# Nanobody variants against a Natrinema halobacterial output domain

The target is a halobacterial output domain-containing protein from Natrinema.

Target sequence: MTRHDGTSTANSPGDGSDSEPYTARYDWDGTDLPSSSIVRTVAAVTGMEPADMRPLYDVVDAEAVDRLFTRTRGRARPERLSFRFEDCDVTVHGDGRVVVAV

Starting nanobody (VHH), numbered sequentially along the chain: EVQLVESGGGVVQPGRSLRLSCAASGFDVSYHVLHWVRQAPGKGLEWIGNIEVDGTTNYNPSLKSLVTISRDDSTNTLYLQMNSLRAEDTAIYYCAREKFRGGRRFGPGYWGKGTLVTVSS

The two are predicted to dock like this:
Amino acid sequence: MTRHDGTSTANSPGDGSDSEPYTARYDWDGTDLPSSSIVRTVAAVTGMEPADMRPLYDVVDAEAVDRLFTRTRGRARPERLSFRFEDCDVTVHGDGRVVVAV
Amino acid sequence: EVQLVESGGGVVQPGRSLRLSCAASGFDVSYHVLHWVRQAPGKGLEWIGNIEVDGTTNYNPSLKSLVTISRDDSTNTLYLQMNSLRAEDTAIYYCAREKFRGGRRFGPGYWGKGTLVTVSS
């Protein structure tokens, strides 16, 4: 199958780049949870299904991460939280971004 | 096995609307970046748009006002809504899953067989 070309988007694949972070944006004030958002984003980047990935709770306390970003109640939301998961560098931002780099 | 099957093509009159479906199997659509691409007779591939894992849609600027991409996670299906169809929209329409390798996006890498849309009076 031929590659597409002539497209214009910020999210279109680049060529010639070795490694570019992938960024997905979620809404911590809505129904999105950091834990599920991390898994979703890493699955896309690695090409894995979640069932084939290590459990997120092997590397972080997923419930604590969810509380930090979605239930701030008088506490400042963290600006960011970073860790390694599935051979990726994962950064969760307070503004809703999940950034994944290999 | 990753499989994508497009449906909903056929002959339609100019000015009408049509919704194409892409049924996925072997993977969960909510965990992958998905694309619609078309190829008119005798032409190259034209990217229509995509849907990112977070639900963000992006469109070819020349088609943005005419198309809408959506995803139904419960039926594992991707959709393309096309409005105000014109003769130049006659094409084979493909859905595709983005391929990532080593953190790099490679664009559509797993393709369906396509569904033919013919816009004719």

All structures and all shifts in binding described here are computational predictions, and none is confirmed by measurement.

## Step 1: F106L

F106L trades an aromatic ring in the binder's CDR3 for a smaller aliphatic side chain. The starting design has no reliable placement on the target, so the contacts of F106 are unknown. If F106L is applied, binding is predicted to stay about flat. L106 makes no consistent contact with the target, and the starting sequence remains the working design.

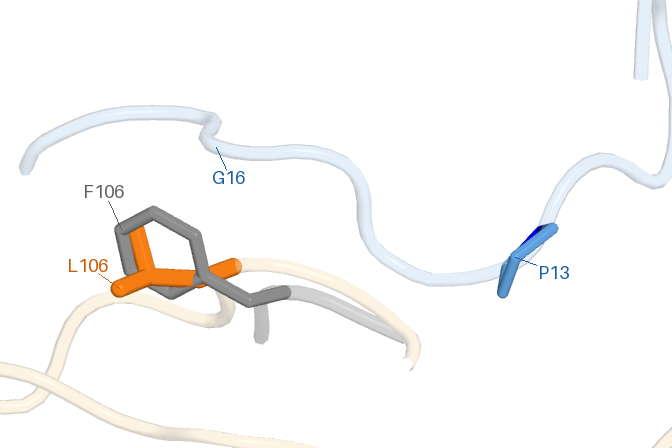
F106L is shown near target P13 and G16, with the old side chain in gray, the new one in orange and target residues in blue. Only one of the repeated predictions is pictured each time, with dashes for its possible hydrogen bonds; some don't hold up in repeat predictions, and the text doesn't count them.

## Step 2: P108S

P108S replaces a CDR3 proline, whose contacts are likewise unknown, with serine. The change is predicted to weaken binding and is not kept. The variant cannot be placed reliably either. Proline restricts the backbone, so serine may loosen the loop, but there are no contacts against which to check that idea.

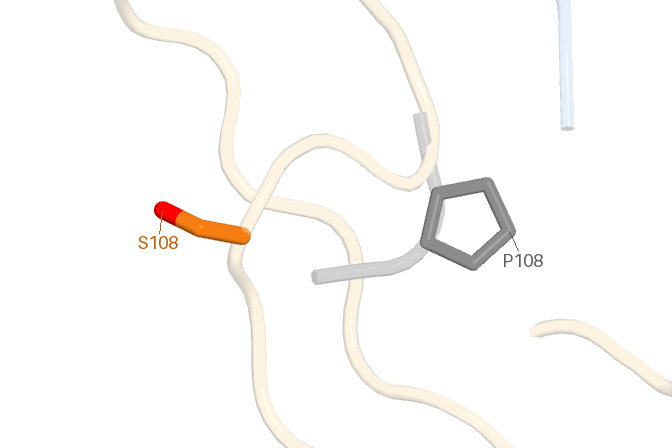
P108S is shown with the old binder laid onto the new pose and no target residue close enough to draw.

## Step 3: Y31K

Y31K puts a flexible, positively charged lysine in place of a CDR1 tyrosine that has no assignable partners in the starting design. Under Y31K, the interface is expected to become weaker, so tyrosine stays. The variant's position on the target is also uncertain, and the loss of a broad aromatic surface is only a tentative explanation.

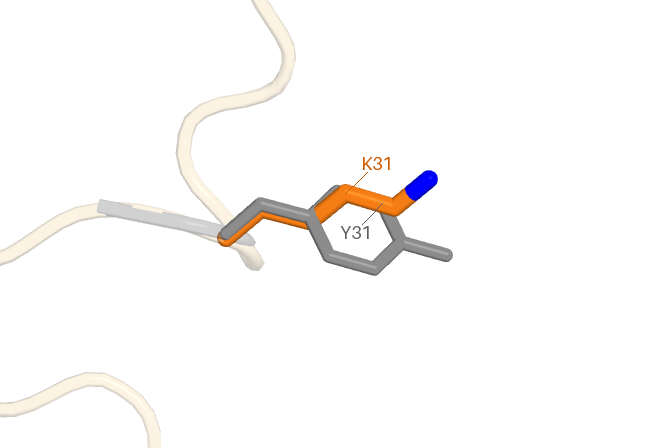
Y31K is shown with the old binder superimposed on the new pose, with no target residue near enough to appear.

## Step 4: S30I

S30I exchanges a small polar CDR1 residue, again without known contacts, for a branched hydrophobic one. With S30I applied, predicted binding goes up sharply, and this variant becomes the working design.

The binder now takes a well-defined position, although I30 itself only grazes target R40. So little contact hardly explains so large a gain. Isoleucine may instead favor a CDR1 shape that presents the neighboring residues to the target.

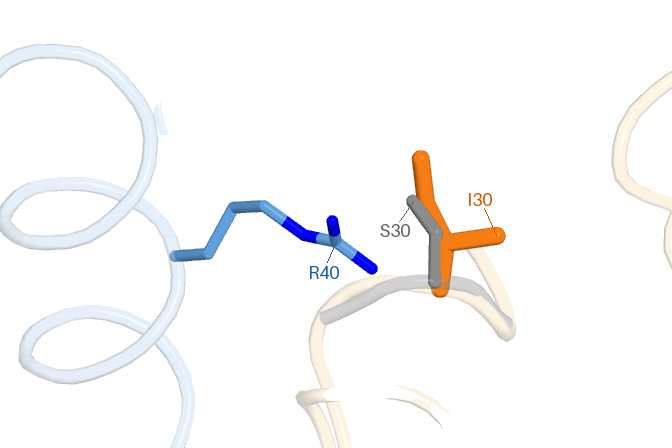
S30I is shown beside target R40.

## Step 5: Y31V

Y31V shortens the CDR1 tyrosine to valine. In the working design, Y31 lies against the target's helical residues R40, A43 and P50, and its backbone hydrogen-bonds to the backbone of target A44. Y31V is predicted to weaken binding greatly and is dropped.

The complex is no longer modelled with confidence. Valine could in principle make the same backbone bond, so the likely loss is the ring, which spans a surface that valine cannot cover.

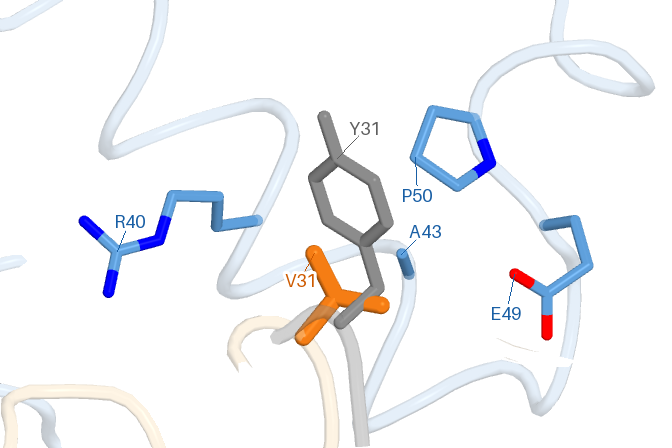
Y31V is shown with target R40, A43, E49 and P50.

## Step 6: D54M

D54M replaces a CDR2 carboxylate with a longer, nonpolar side chain. D54 rests against target A24, R25 and Y26, where a strand runs into a loop, and hydrogen-bonds to the R25 backbone. Under D54M, the modelled interface becomes much weaker, and aspartate is retained.

The variant has no dependable binding position. Methionine is a poor hydrogen-bond acceptor, which suggests that the polar link to the strand helps anchor CDR2.

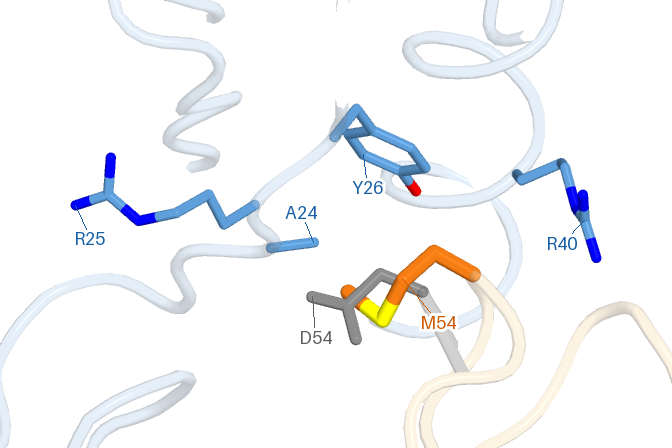
D54M is shown with target A24, R25, Y26 and R40.

## Step 7: F106L

F106L is tried again, now alongside I30. Here the CDR3 phenylalanine just brushes P13 in a target loop. If F106L is applied to this design, binding is predicted to go up, and the change is carried forward.

L106 has no persistent target contact. The binder shifts, bringing its D28 close to the like-charged target E49, which would not ordinarily help. The contacts do not explain the gain, but comparison with step 1 shows that a change's effect can depend on the surrounding sequence.

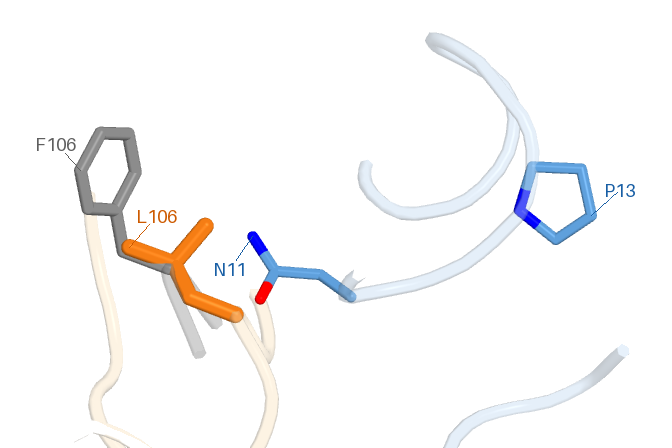
F106L is shown near target N11 and P13.

## Step 8: F27Y

F27Y adds a hydroxyl to a CDR1 ring that makes only glancing contact with target loop residue E49. The change is predicted to weaken binding and is set aside.

Y27 sits more fully against E49, and the binder shifts. Closer contact alone is evidently not enough. One possibility is that the hydroxyl loses some access to water without gaining a hydrogen bond to the target.

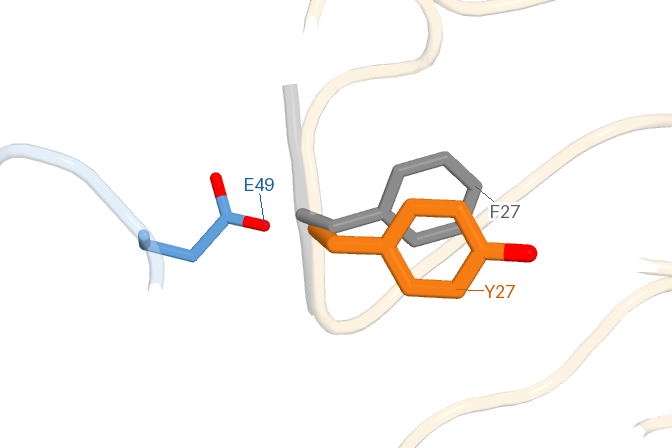
F27Y is shown beside target E49.

## Step 9: G107Q

G107Q adds a polar side chain at a CDR3 glycine that has no regular contact with the target. Under G107Q, the interface is expected to become far weaker, so glycine stays.

The variant cannot be docked with confidence. With no direct contact to lose, the cause may lie within the loop, which could need glycine's unusual backbone angles or lack room for a side chain.

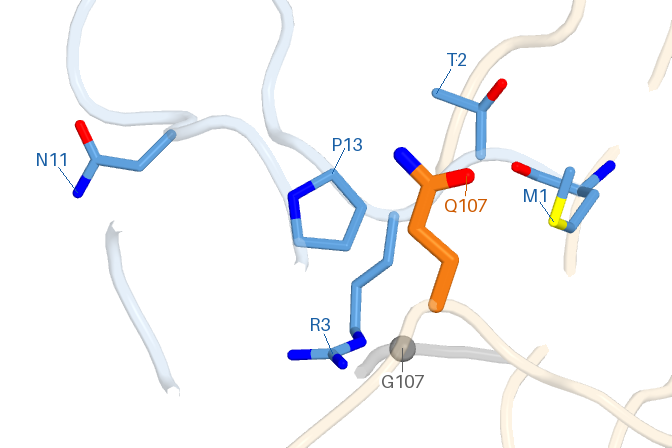
G107Q is shown with target M1, T2, R3, N11 and P13.

## Step 10: R105W

R105W puts a bulky indole in place of a CDR3 arginine that lies against target strand residue Y22. If R105W is applied, computed binding falls steeply, and the change is discarded.

No trustworthy arrangement of the complex emerges. Arginine's flexible chain and flat, charged tip both suit an aromatic partner, and the more rigid tryptophan may be unable to meet Y22 in the same way.

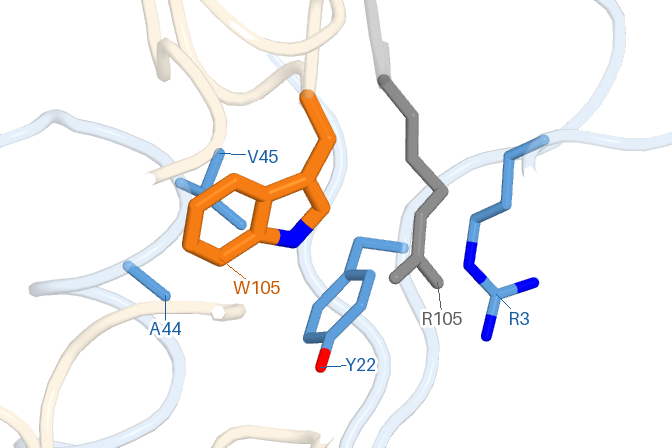
R105W is shown with the variant laid onto the earlier design's pose, near target R3, Y22, A44 and V45.

## Step 11: F100W

F100W enlarges a CDR3 ring that nestles against target Y22 and the helical residues A44 and V45. F100W is predicted to weaken binding substantially, and phenylalanine is kept.

W100 touches the same residues and adds a hydrogen bond to the target A44 backbone. The binder moves, however, so that its V53 gains contact with A44 while its V33 loses Y22. The larger ring probably pushes the binder out of a better overall fit.

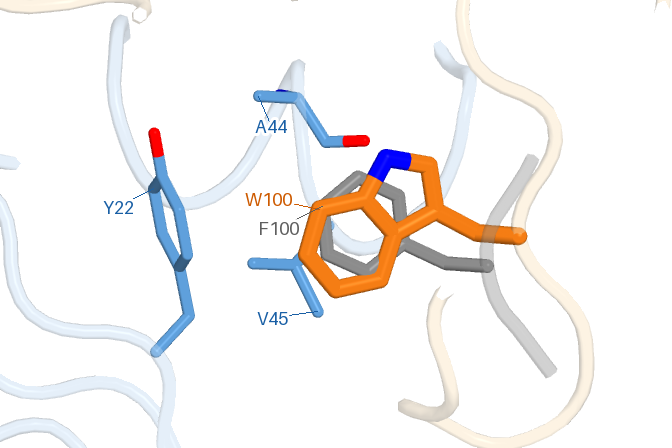
F100W is shown with target Y22, A44 and V45.

## Step 12: F27W

F27W places a larger aromatic group at the CDR1 position where phenylalanine skims target E49. Under F27W, the interface is predicted to become stronger, and the change joins I30 and L106 in the working design.

W27 rests against E49, and the binder's position adjusts. Tyrosine does the same in step 8, so these contacts do not account for the difference. The indole may offer a broader surface without a hydroxyl to accommodate.

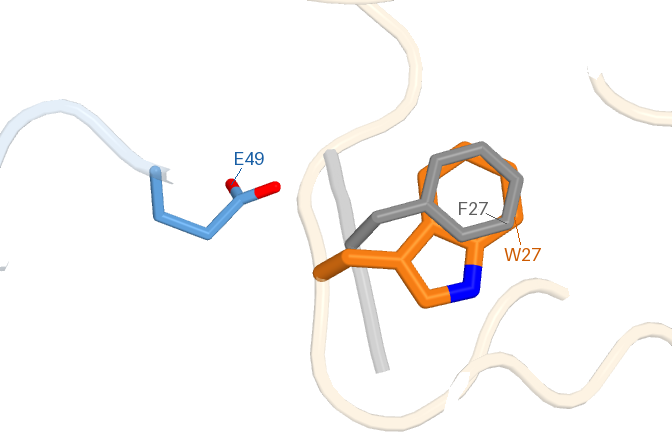
F27W is shown beside target E49.

## Step 13: H32Y

H32Y swaps a CDR1 imidazole for a longer phenol. H32 fits against target loop residue G47 and hydrogen-bonds to target E49. If H32Y is applied, binding is expected to drop sharply, so histidine remains.

The variant has no well-defined placement. Tyrosine can also donate a hydrogen bond, but its donor lies farther out, and it probably cannot reach E49 at the same angle while fitting beside G47.

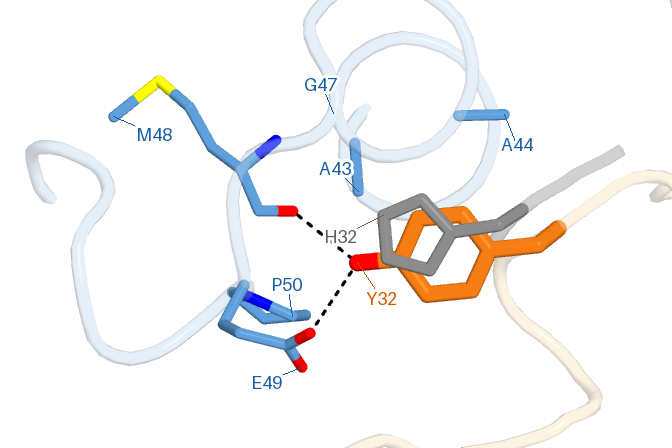
H32Y is shown with target A43, A44, G47, M48, E49 and P50.

## Step 14: W27D

W27D replaces the CDR1 indole lying against target E49 with a short acidic side chain. The change greatly weakens predicted binding and is not adopted.

The model no longer settles on a credible complex. Aspartate gives up the aromatic surface and probably adds repulsion, since binder D28 already holds a negative charge close to E49.

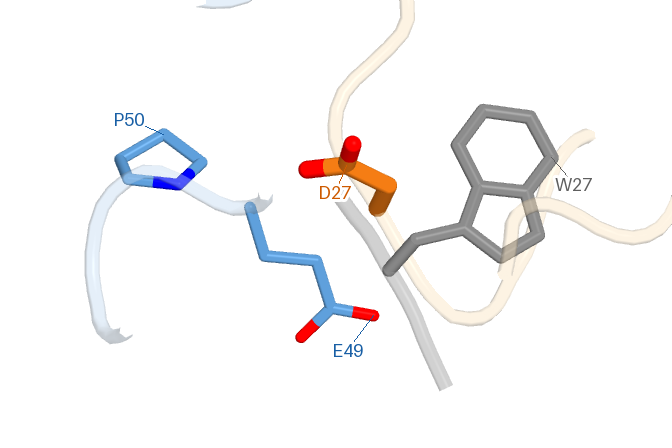
W27D is shown with target E49 and P50.

## Step 15: I30K

I30K introduces a positive charge at the CDR1 isoleucine that lightly contacts target R40. Under I30K, the computed interface becomes much weaker, and isoleucine stays.

K30 lies against R40 and forms a backbone hydrogen bond with it, while binder D73 gains a salt bridge to the same arginine. These added contacts do not explain the loss. Repulsion between lysine and arginine, or the loss of isoleucine's influence on loop shape, may outweigh them.

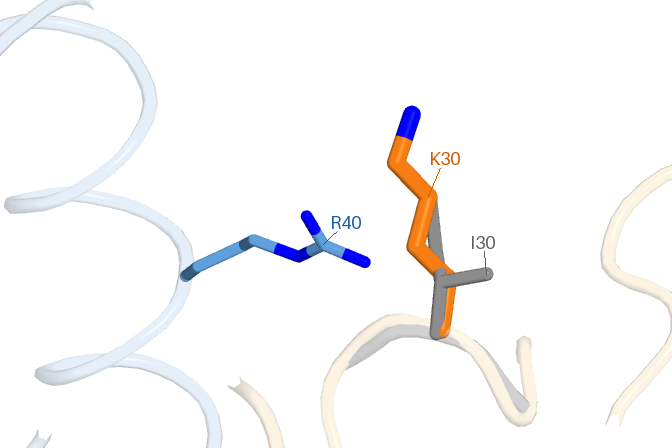
I30K is shown beside target R40.

## Step 16: V33W

V33W greatly enlarges a CDR1 side chain that sits against target Y22. With V33W applied, binding is predicted to go down by a wide margin, and valine is retained.

W33 still meets Y22, but the binder is displaced. Its Y31 loses the backbone bond to target A44, its H32 leaves target G47, and its F100 parts from Y22. The indole seems too large for this space, keeping its own contact at its neighbors' expense.

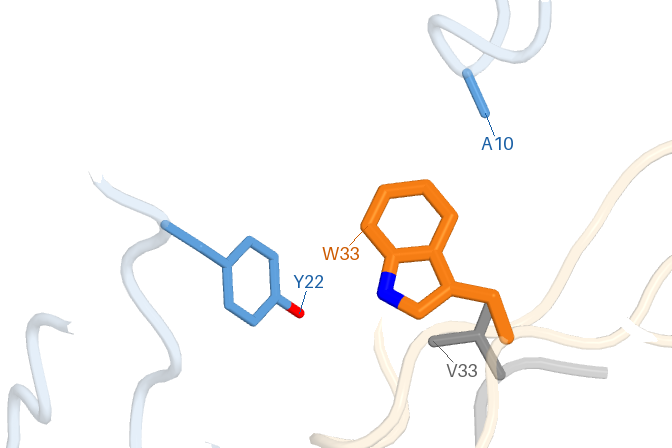
V33W is shown with target A10 and Y22.

## Step 17: F100L

F100L substitutes a smaller aliphatic group for the CDR3 ring that contacts target Y22, A44 and V45. F100L is predicted to weaken binding severely and is left out.

The variant's placement is unreliable. Together with step 11, this suggests that the patch selects for size and shape as well as hydrophobicity, with leucine filling too little of it and tryptophan too much.

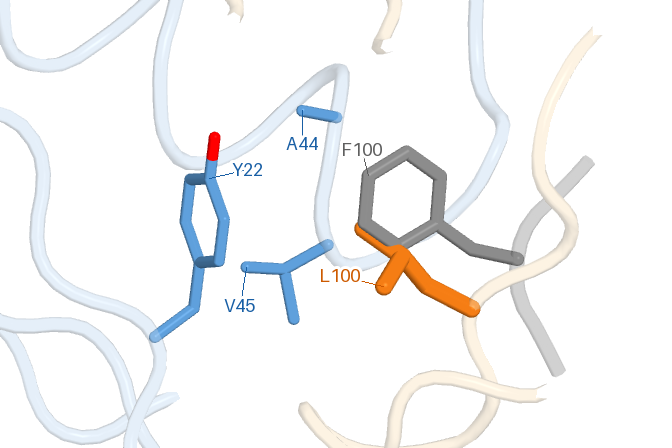
F100L is shown with target Y22, A44 and V45.

## Step 18: R97S

R97S removes a long, positive side chain at the base of CDR3 that has only marginal contact with target G47 and E49. Under R97S, the interface is expected to become far weaker, so arginine is kept.

S97 has no lasting target contact, and the binder shifts. Binder D28 and Y31 lose their backbone hydrogen bonds to target E49 and A44, respectively, and binder H32 loses target G47. R97 may support CDR1 and offset the negative charge around D28 and E49.

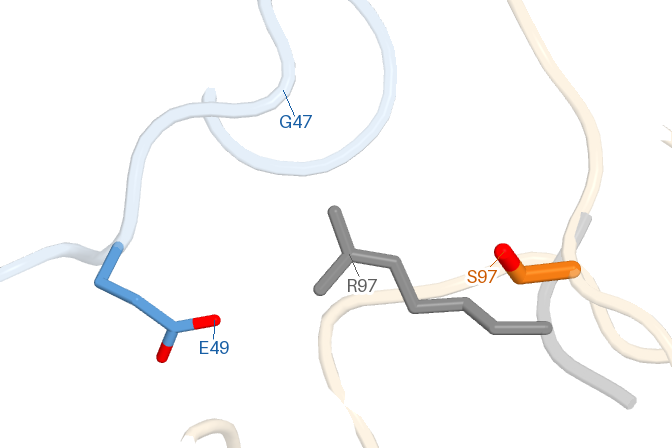
R97S is shown with target G47 and E49.

## The resulting design

The best design overall carries F27W, S30I and F106L. It is predicted to bind far better than the starting design, and its interface is modelled with confidence.

Final sequence: EVQLVESGGGVVQPGRSLRLSCAASGWDVIYHVLHWVRQAPGKGLEWIGNIEVDGTTNYNPSLKSLVTISRDDSTNTLYLQMNSLRAEDTAIYYCAREKFRGGRRLGPGYWGKGTLVTVSS

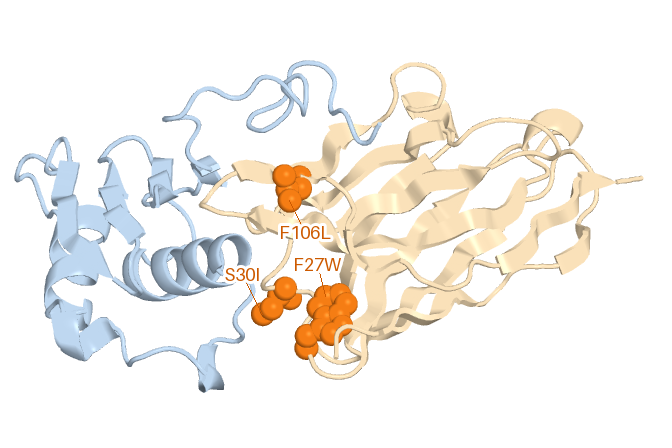
The whole final complex is shown with the target in pale blue, the binder in pale orange and the side chains that differ from the start as orange spheres.

## What this target wants from a binder

The predictions favor closely sized side chains around target Y22. These are a phenylalanine at binder position 100, which also reaches target A44 and V45, a compact valine at 33 and an arginine at 105. Binder E52 hydrogen-bonds to Y22 and binder V53 lies against it, although neither is varied here. Nearby, aspartate at binder position 54 supplies a short acceptor for the backbone of target R25.

Along the target surface from R40 to P50, CDR1 carries the modelled interface. The favored residues are tyrosine at 31 to cover the helical surface, histidine at 32 to meet target G47 and E49, and tryptophan at 27 against E49, with binder D28 adding a backbone hydrogen bond. The predictions also favor binder I30, R97, L106 and G107, which touch the target little or not at all, and, more tentatively, P108. These may act through loop shape.

The predictions argue against extra bulk at binder positions 32, 33, 100, 105 and 107, against losing the ring at 31 or 100, and against a nonpolar replacement at 54. They also disfavor tyrosine at 27, an added acid facing target E49 and an added base facing target R40. A new hydrogen bond or salt bridge does not by itself improve predicted binding, so each change is best judged by how the whole interface fits afterward.